Nanobody design against a JAB domain-containing protein

The target was a JAB domain-containing protein from Bacteroidota.

Target sequence: MITYKNGTNNIKIFLAENLLSEVRKFCIEKDYLETGGILVGMYDPDLQSAIITKVIGPPSDSKHGRTTFVRGTKGVKKTLDILWKEGQYYIGEWHYHPKALPIASSQDIKQMKKISKSILYRCPEPVMLIVGQDNEEFIETFYVSINGSDLIEFIRA

Starting nanobody, numbered sequentially along the chain: EVQLVESGGGVVQPGRSLRLSCAASGFTISDYFMHWVRQAPGKGLEWIGNINNVGNPHYNPSLKSLVTISRDDSTNTLYLQMNSLRAEDTAIYYCARSPPNSFRQFTVGGLDSWGKGTLVTVSS

This is the structural model for those sequences.
């Protein structure tokens, strides 16, 4: 279990190592193109933490570019409805920056703001996982906007 | 229009039990996390606990042995059972809702709709 912290608050994000490996496998398959998907999870009220429980890859109607990714919606609602009945929730997005550091772009920030206001997701503080590369090694960063703030960076503890 | 209406408050003797109700309208309670919060005279808001969309409750550790949160989806109603009441349990009790995916759902700051409250007075 990998823990991500901001250092200025008590909020944590938990990601199992096998789930990070699943994300990296999607990144390897796309190599030089951006890819992404959905993060599913739940909150642990005792720990004030988000627990990622599932990673969903790109829907088949997604658009993959060298510097852009537009997540499709095919099959997403059905999957989220099933998970809802299991107490597992849409919690955010992930995507891949090929050969670049995992830094949120202005477009990434705008996407998260749209999602935070969407009644479809009922997720006002979505988590964003960005996977990038530093010297050909995969590196990842989480981002969250809490209470309408600018994105707050969460890194491996 | 989203409305939450608490009921069941009143004067109760120490050591007794009381069940509060919260009737919800304008939304389905199983689409949200539902919460109870209280405010004693001259004190701040104290989060009591919540119940998620599949019916699993979570409680403030300091109150866990004294309270039970439940719901009835068929009547769209949230409940708070309180046992072994003490004078310090005198407070206005509020129900509220939150979305399921918010870091603030475990604080009063993450609650997006509130009832007007019902007063519970624990007195002999």
């Amino acid at each position: 279990m990998i823990t991500y912290k901001n250092g200025t608050n008590n909020i944590k994000i938990f990601l199992a190592e096998n789930l990070l490996s699943e994300v990296r496998k999607f990144c390897i398959e796309k190599d030089y193109l951006e890819t992404g998907g959905i993060l599913v999870g739940m909150y642990d009220p005792d720990l004030q933490s988000a627990i990622i429980t599932k990673v969903i890859g790109p829907p088949s109607d997604s658009k993959h570019g060298r510097t852009t990714f537009v997540r499709g919606t095919k099959g997403v609602k059905k999957t989220l409805d099933i998970l809802w009945k299991e107490g597992q929730y849409y919690i955010g997005e992930w995507h891949y920056h090929p050969k670049a550091l995992p830094i949120a772009s202005s477009q990434d920030i705008k996407q998260m703001k749209k999602i935070s206001k969407s009644i479809l997701y009922r997720c006002p503080e979505p988590v964003m996982l960005i996977v990038g590369q530093d010297n050909e090694e995969f590196i990842e960063t989480f981002y969250v906007s809490i209470n309408g703030s600018d994105l707050i960076e969460f890194i491996r503890a | 229009e989203v409305q939450l209406v608490e009921s069941g408050g009143g004067v109760v003797q120490p050591g007794r039990s009381l069940r509060l109700s919260c009737a919800a309208s304008g939304f389905t309670i199983s689409d949200y996390f539902m919460h109870w919060v209280r405010q004693a005279p001259g004190k701040g808001l104290e989060w009591i606990g919540n119940i998620n969309n599949v019916g699993n409750p979570h409680y403030n550790p300091s109150l866990k042995s004294l309270v039970t949160i439940s719901r009835d989806d068929s009547t769209n109603t949230l409940y708070l059972q309180m046992n072994s009441l003490r004078a310090e349990d005198t407070a206005i009790y509020y129900c509220a809702r939150s979305p399921p995916n918010s870091f603030r759902q475990f604080t009063v700051g993450g609650l997006d709709s509130w009832g007007k409250g019902t007063l519970v007075t624990v007195s002999s």

Every structure and change in binding described here is a computed estimate, presumably reasonable but never measured.

The first step made N53L in the binder's CDR2 and F106W in its CDR3. N53 had hydrogen-bonded to target Y89 and the W84 backbone, while F106 lay against target Y43 and P45. The pair was predicted to weaken binding greatly, and no reliable pose emerged. Leucine cannot make asparagine's side-chain hydrogen bonds, a plausible cause, though the larger tryptophan may also have interfered.

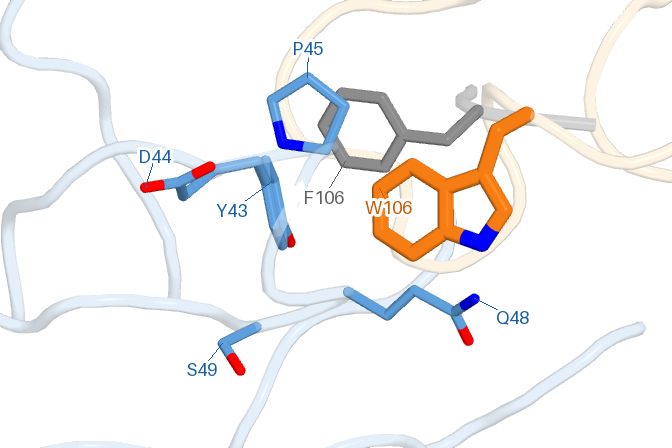
F106W beside target Y43, P45 and Q48, with the old side chain gray, the new one orange and target residues blue. Throughout, dashed lines are the polar contacts of just the one model drawn; the text follows the consensus of the predictions, so the two can differ.

Again from the starting sequence, step two made P99F and R104S in CDR3. P99 had touched target P124, and R104 had formed a salt bridge with target E125. These mutations were predicted to strengthen binding and gave the new working design. F99 reached across target I119, R122 and P124, while S104 hydrogen-bonded to E125 and the N147 backbone. Binder D31 lost its salt bridge to target R122, but the ring's broader packing may have outweighed that.

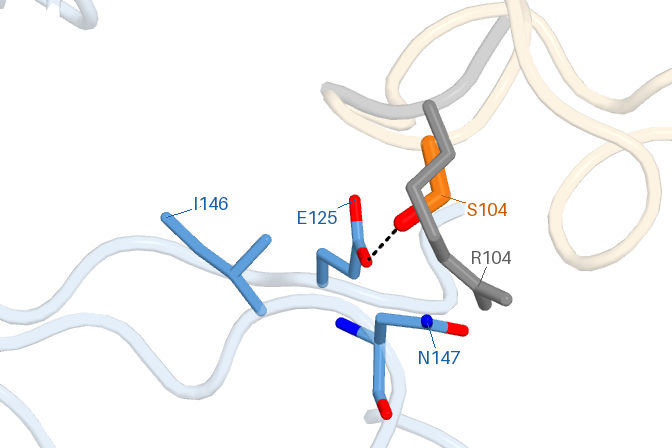
R104S near target E125, I146 and N147.

Step three combined V54G with S104F. V54, in CDR2, had only grazed target W84, K85 and G87, whereas S104 had hydrogen-bonded to target E125 and N147. Binding was predicted to diminish sharply, and both mutations were dropped. The complex could not be modelled with confidence, so the cause was unclear, although phenylalanine lacks serine's hydrogen-bonding hydroxyl and glycine can loosen a loop.

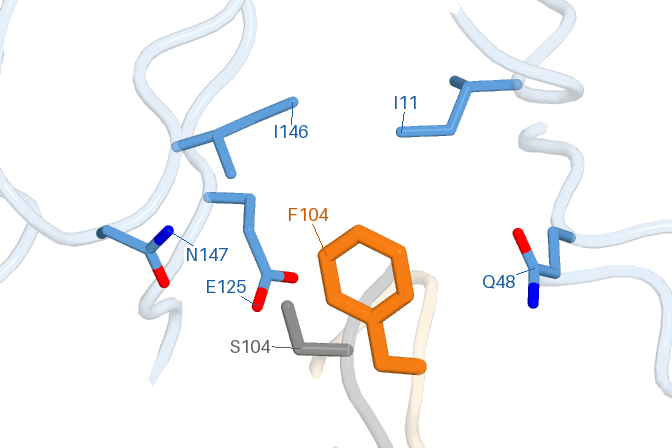
S104F near target E125, I146 and N147.

Step four changed the same residues, with the same prior contacts, through V54N and S104R. This variant was predicted to weaken binding greatly and was set aside. N54 remained at the fringe, R104 regained its salt bridge with target E125, and binder F103 lost contact with target I146. These modest differences did not explain so large a decline.

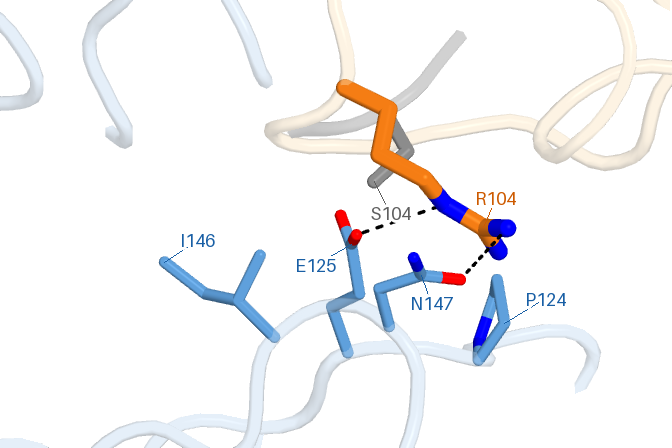
S104R beside target P124, E125 and N147.

Next came F99A and F103E. F99 had covered target I119, R122 and P124, and F103 had occupied a largely hydrophobic patch including target I11, Y43, A50, V127, V144 and I146. The mutations were predicted to diminish binding severely and were not kept. No dependable pose remained, probably because two packing rings had gone and a negative charge had been introduced near target E125.

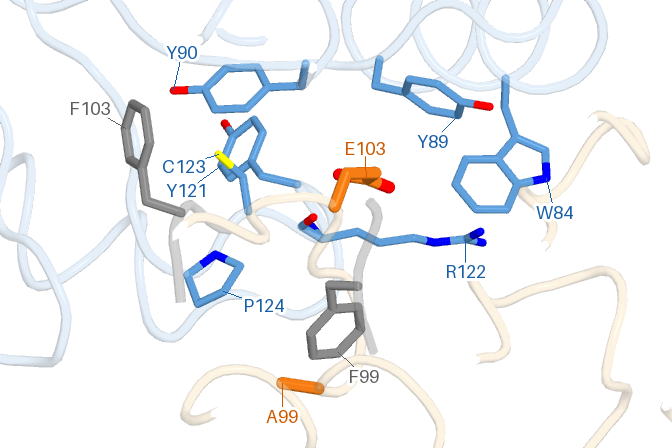
F103E and F99A laid onto the earlier design's pose, with target W84, Y89, R122 and P124.

Step six introduced S30Y in CDR1 along with F103Y. S30 had scarcely reached target W84, while F103 had filled the hydrophobic patch. Together they were predicted to boost binding, and both entered the working design. Y30 rested against W84 and hydrogen-bonded to it through its own backbone. Y103 retained target I11, Y43 and I146 and the backbone hydrogen bond to E125. Binder D31 recovered its salt bridge, and binder N52 gained a hydrogen bond to target Y89. Better coverage of W84 was a likely contributor, although neither mutation was tested alone.

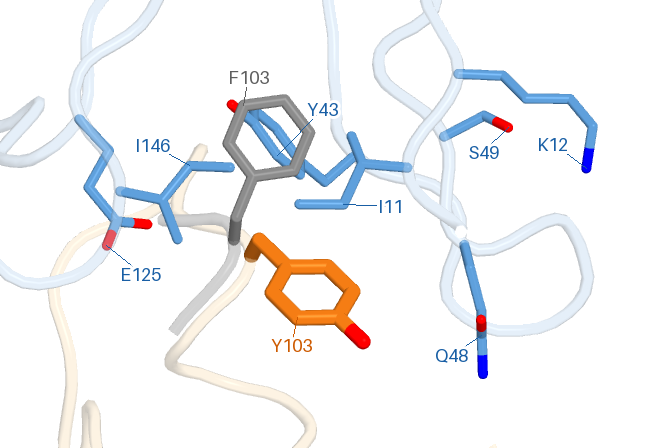
F103Y among target I11, Y43, E125 and I146.

In step seven, F99S and Y103L replaced the rings lying against target I119, R122 and P124 and against target I11, Y43 and I146, respectively. Binding was predicted to weaken, so the working design stood. L103 kept tyrosine's contacts, but S99 touched only P124, suggesting that the shorter reach at 99 mattered.

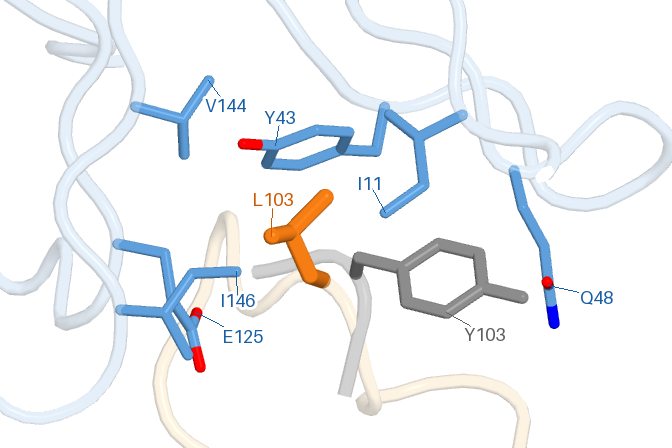
Y103L among target I11, Y43, V144 and I146.

Step eight paired P100F with Y103S. P100 had nestled against target W84 and Y89, and Y103 against the patch around target I11. The pair was predicted to weaken binding markedly and was discarded. With no trustworthy pose, the reasons were conjectural: phenylalanine may have crowded the proline's site, and serine may have left the patch uncovered.

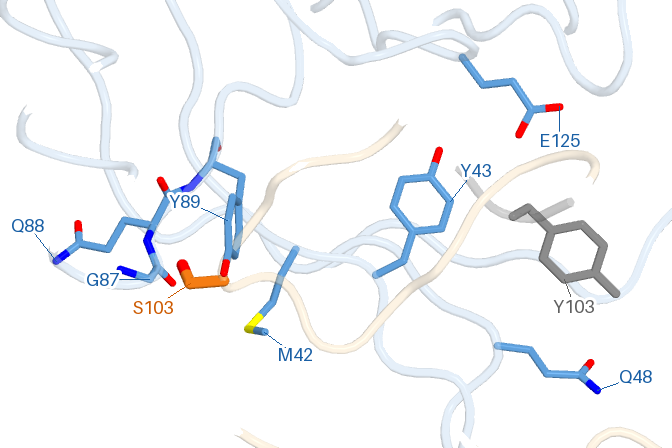
Y103S laid onto the earlier design's pose, with target Y43, Q48, Y89 and E125.

Step nine made S104R and Q105P. S104 had hydrogen-bonded to target E125, and Q105 had only brushed target Y43. This combination was predicted to strengthen binding and became the working design. R104 formed a salt bridge with E125, and P105 settled against target P45 and Q48. Binder P100, S102 and Y103 gained packing on target Y43, P45 and E125, respectively, while binder N101 gave up its hydrogen bonds to the target backbone. Proline may have favored a different fit of CDR3. Since S104R had also appeared in step four, the salt bridge alone did not ensure a gain.

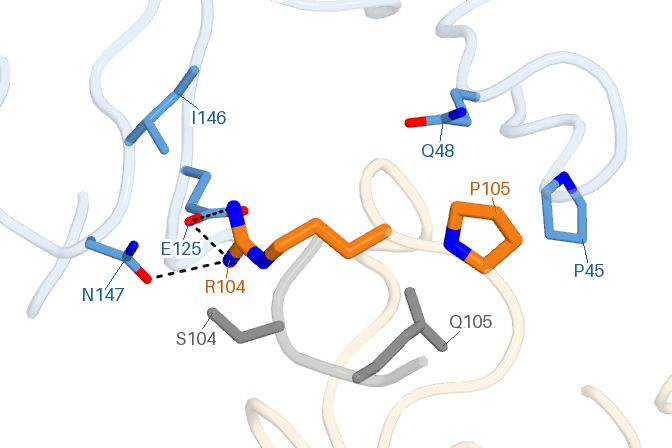
S104R and Q105P near target P45, Q48 and E125, with the old binder laid onto the new pose.

H58R and N101W followed. H58, in CDR2, had touched target P45, and N101 had touched target P124. The mutations were predicted to diminish binding and were left behind. R58 added a salt bridge to target D46, and W101 reached target Y43, A50 and E125, but binder Y103 lost target S49, A50 and E125. Tryptophan seemed to compete with Y103 for the same surface.

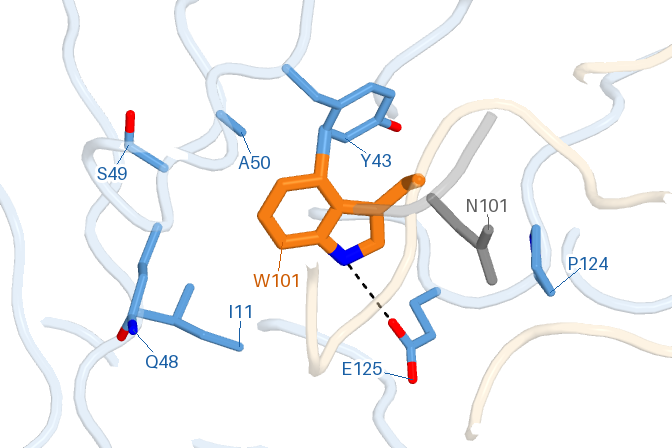
N101W near target Y43, A50, P124 and E125.

Step eleven tried S102D and Y103T. S102 had rested on target P45, while Y103 had spanned target I11, Y43, S49, A50, E125 and V144. Binding was predicted to weaken greatly, and neither mutation was retained. D102 sat near the likewise negative E125, and T103, despite hydrogen-bonding to E125, packed against only I11 and Y43. Repulsion and reduced coverage could both have contributed.

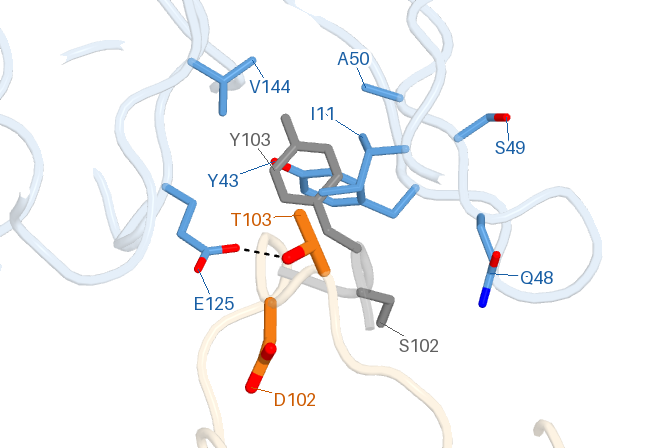
Y103T and S102D with target I11, Y43, A50 and E125.

Step twelve made N101V, at the contact with target P124, and Y103H, in the hydrophobic patch. The variant was predicted to diminish binding sharply and was dropped. V101 still touched P124, but H103 kept only target I11 and E125. Binder D31 lost its backbone hydrogen bond to target R122, and binder S102 left target P45. The smaller, more polar ring probably suited the patch poorly.

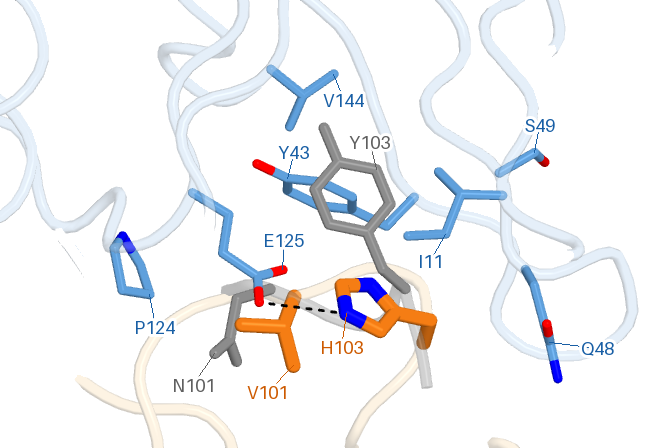
Y103H and N101V with target I11, Y43, P124 and E125.

Step thirteen combined I29F and F99P. I29 had made no consistent target contact, whereas F99 had spanned target I119, R122 and P124. These mutations were predicted to weaken binding substantially, leaving the working design unchanged. F29 likewise found no steady partner, P99 touched only R122, and binder D31, P100 and S102 lost contacts. Losing the ring at 99 was the more visible explanation, though F29 could have disturbed CDR1.

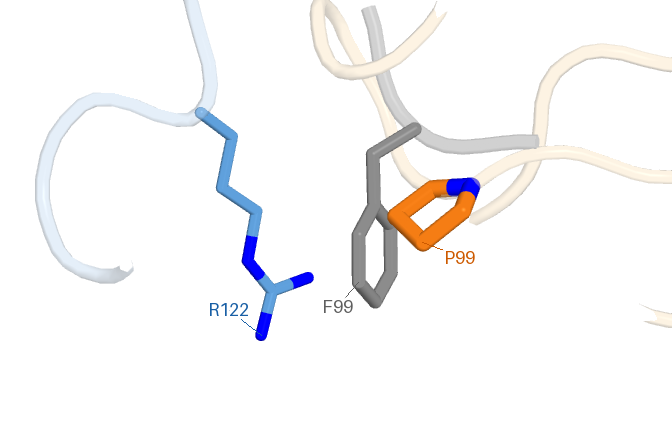
F99P beside target R122, with the old binder laid onto the new pose.

Step fourteen altered CDR1 with Y32M and F33V. Y32 had skimmed target W84 and I119, and F33 had leaned on target Y89. Binding was predicted to diminish greatly, so the pair was not adopted. M32 just reached W84, V33 had no lasting contact, and the binder shifted. Its N101 regained hydrogen bonds to the target backbone while D31, P100 and S102 lost contacts. The two aromatic rings may have helped set the binder's orientation.

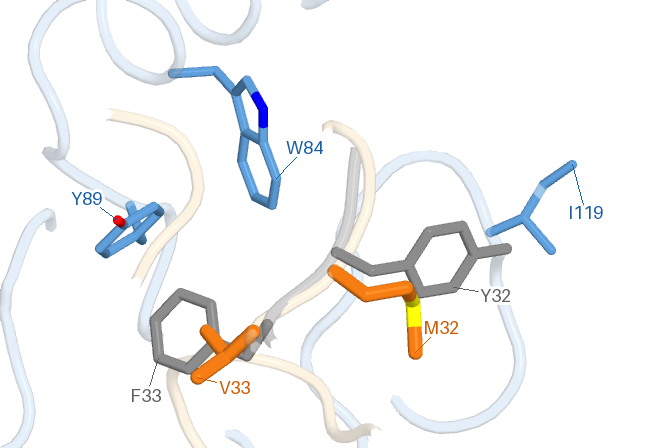
Y32M and F33V near target W84, Y89 and I119.

In step fifteen, Y30S and F99P restored starting residues where rings had touched target W84 and target I119, R122 and P124. The reversal was predicted to weaken binding severely and was rejected. S30 hardly met W84, P99 touched only R122, and binder D31 lost its salt bridge. New contacts from binder N101 and Y103 apparently could not make up for the lost packing.

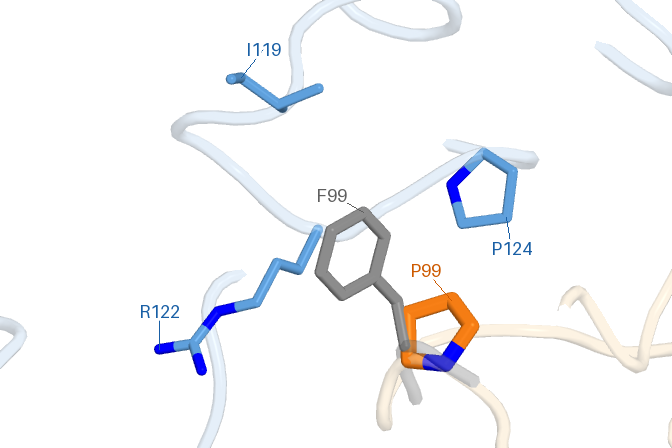
F99P beside target I119, R122 and P124.

Step sixteen made F33Y and N53F. Both old residues had contacted target Y89, with N53 hydrogen-bonding to it and to the W84 backbone. The pair was predicted to diminish binding greatly and was not carried forward. No convincing pose was found. As in step one, a larger nonpolar residue at 53 may have forfeited useful hydrogen bonds, though the added hydroxyl at 33 could also have hurt.

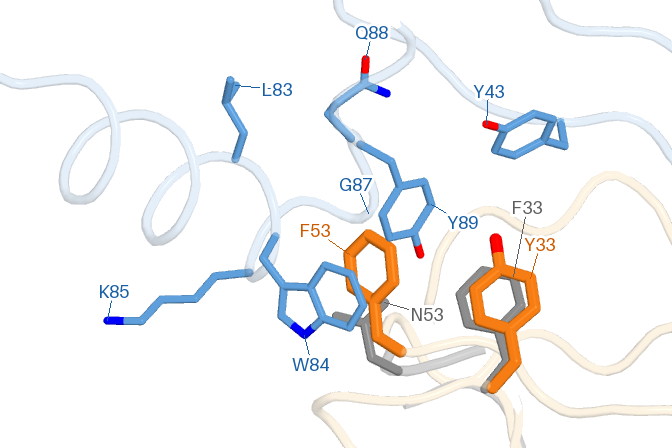
N53F and F33Y laid onto the earlier design's pose, with target W84, G87 and Y89.

The best design overall came from step nine and carried S30Y, P99F, F103Y and Q105P, with R104 back as it began. Its interface was modelled confidently, and its mutations together were predicted to strengthen binding greatly over the start.

Final sequence: EVQLVESGGGVVQPGRSLRLSCAASGFTIYDYFMHWVRQAPGKGLEWIGNINNVGNPHYNPSLKSLVTISRDDSTNTLYLQMNSLRAEDTAIYYCARSFPNSYRPFTVGGLDSWGKGTLVTVSS

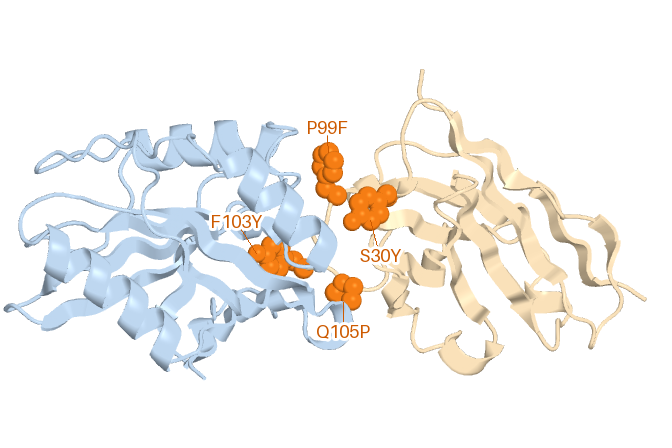
The whole final complex, with the target pale blue, the binder pale orange and side chains that differ from the start as orange spheres.

The predictions favored aromatic binder residues on three target surfaces: Y30 on W84, F99 across I119, R122 and P124, and Y103 in the patch around I11, Y43, A50 and V144. They also favored keeping binder F33, the hydrogen-bonding N53 and the compact P100 around target Y89, with binder P105 against target P45 and Q48. Salt bridges from binder D31 to target R122 and from binder R104 to target E125 accompanied this packing, but adding a salt bridge did not reliably help. Because mutations came in pairs, these individual preferences remained inferences. The predictions argued against small residues at 99, small or strongly polar ones at 103, acidic side chains near target E125, nonpolar replacements at 53, and large rings at 100 or 101.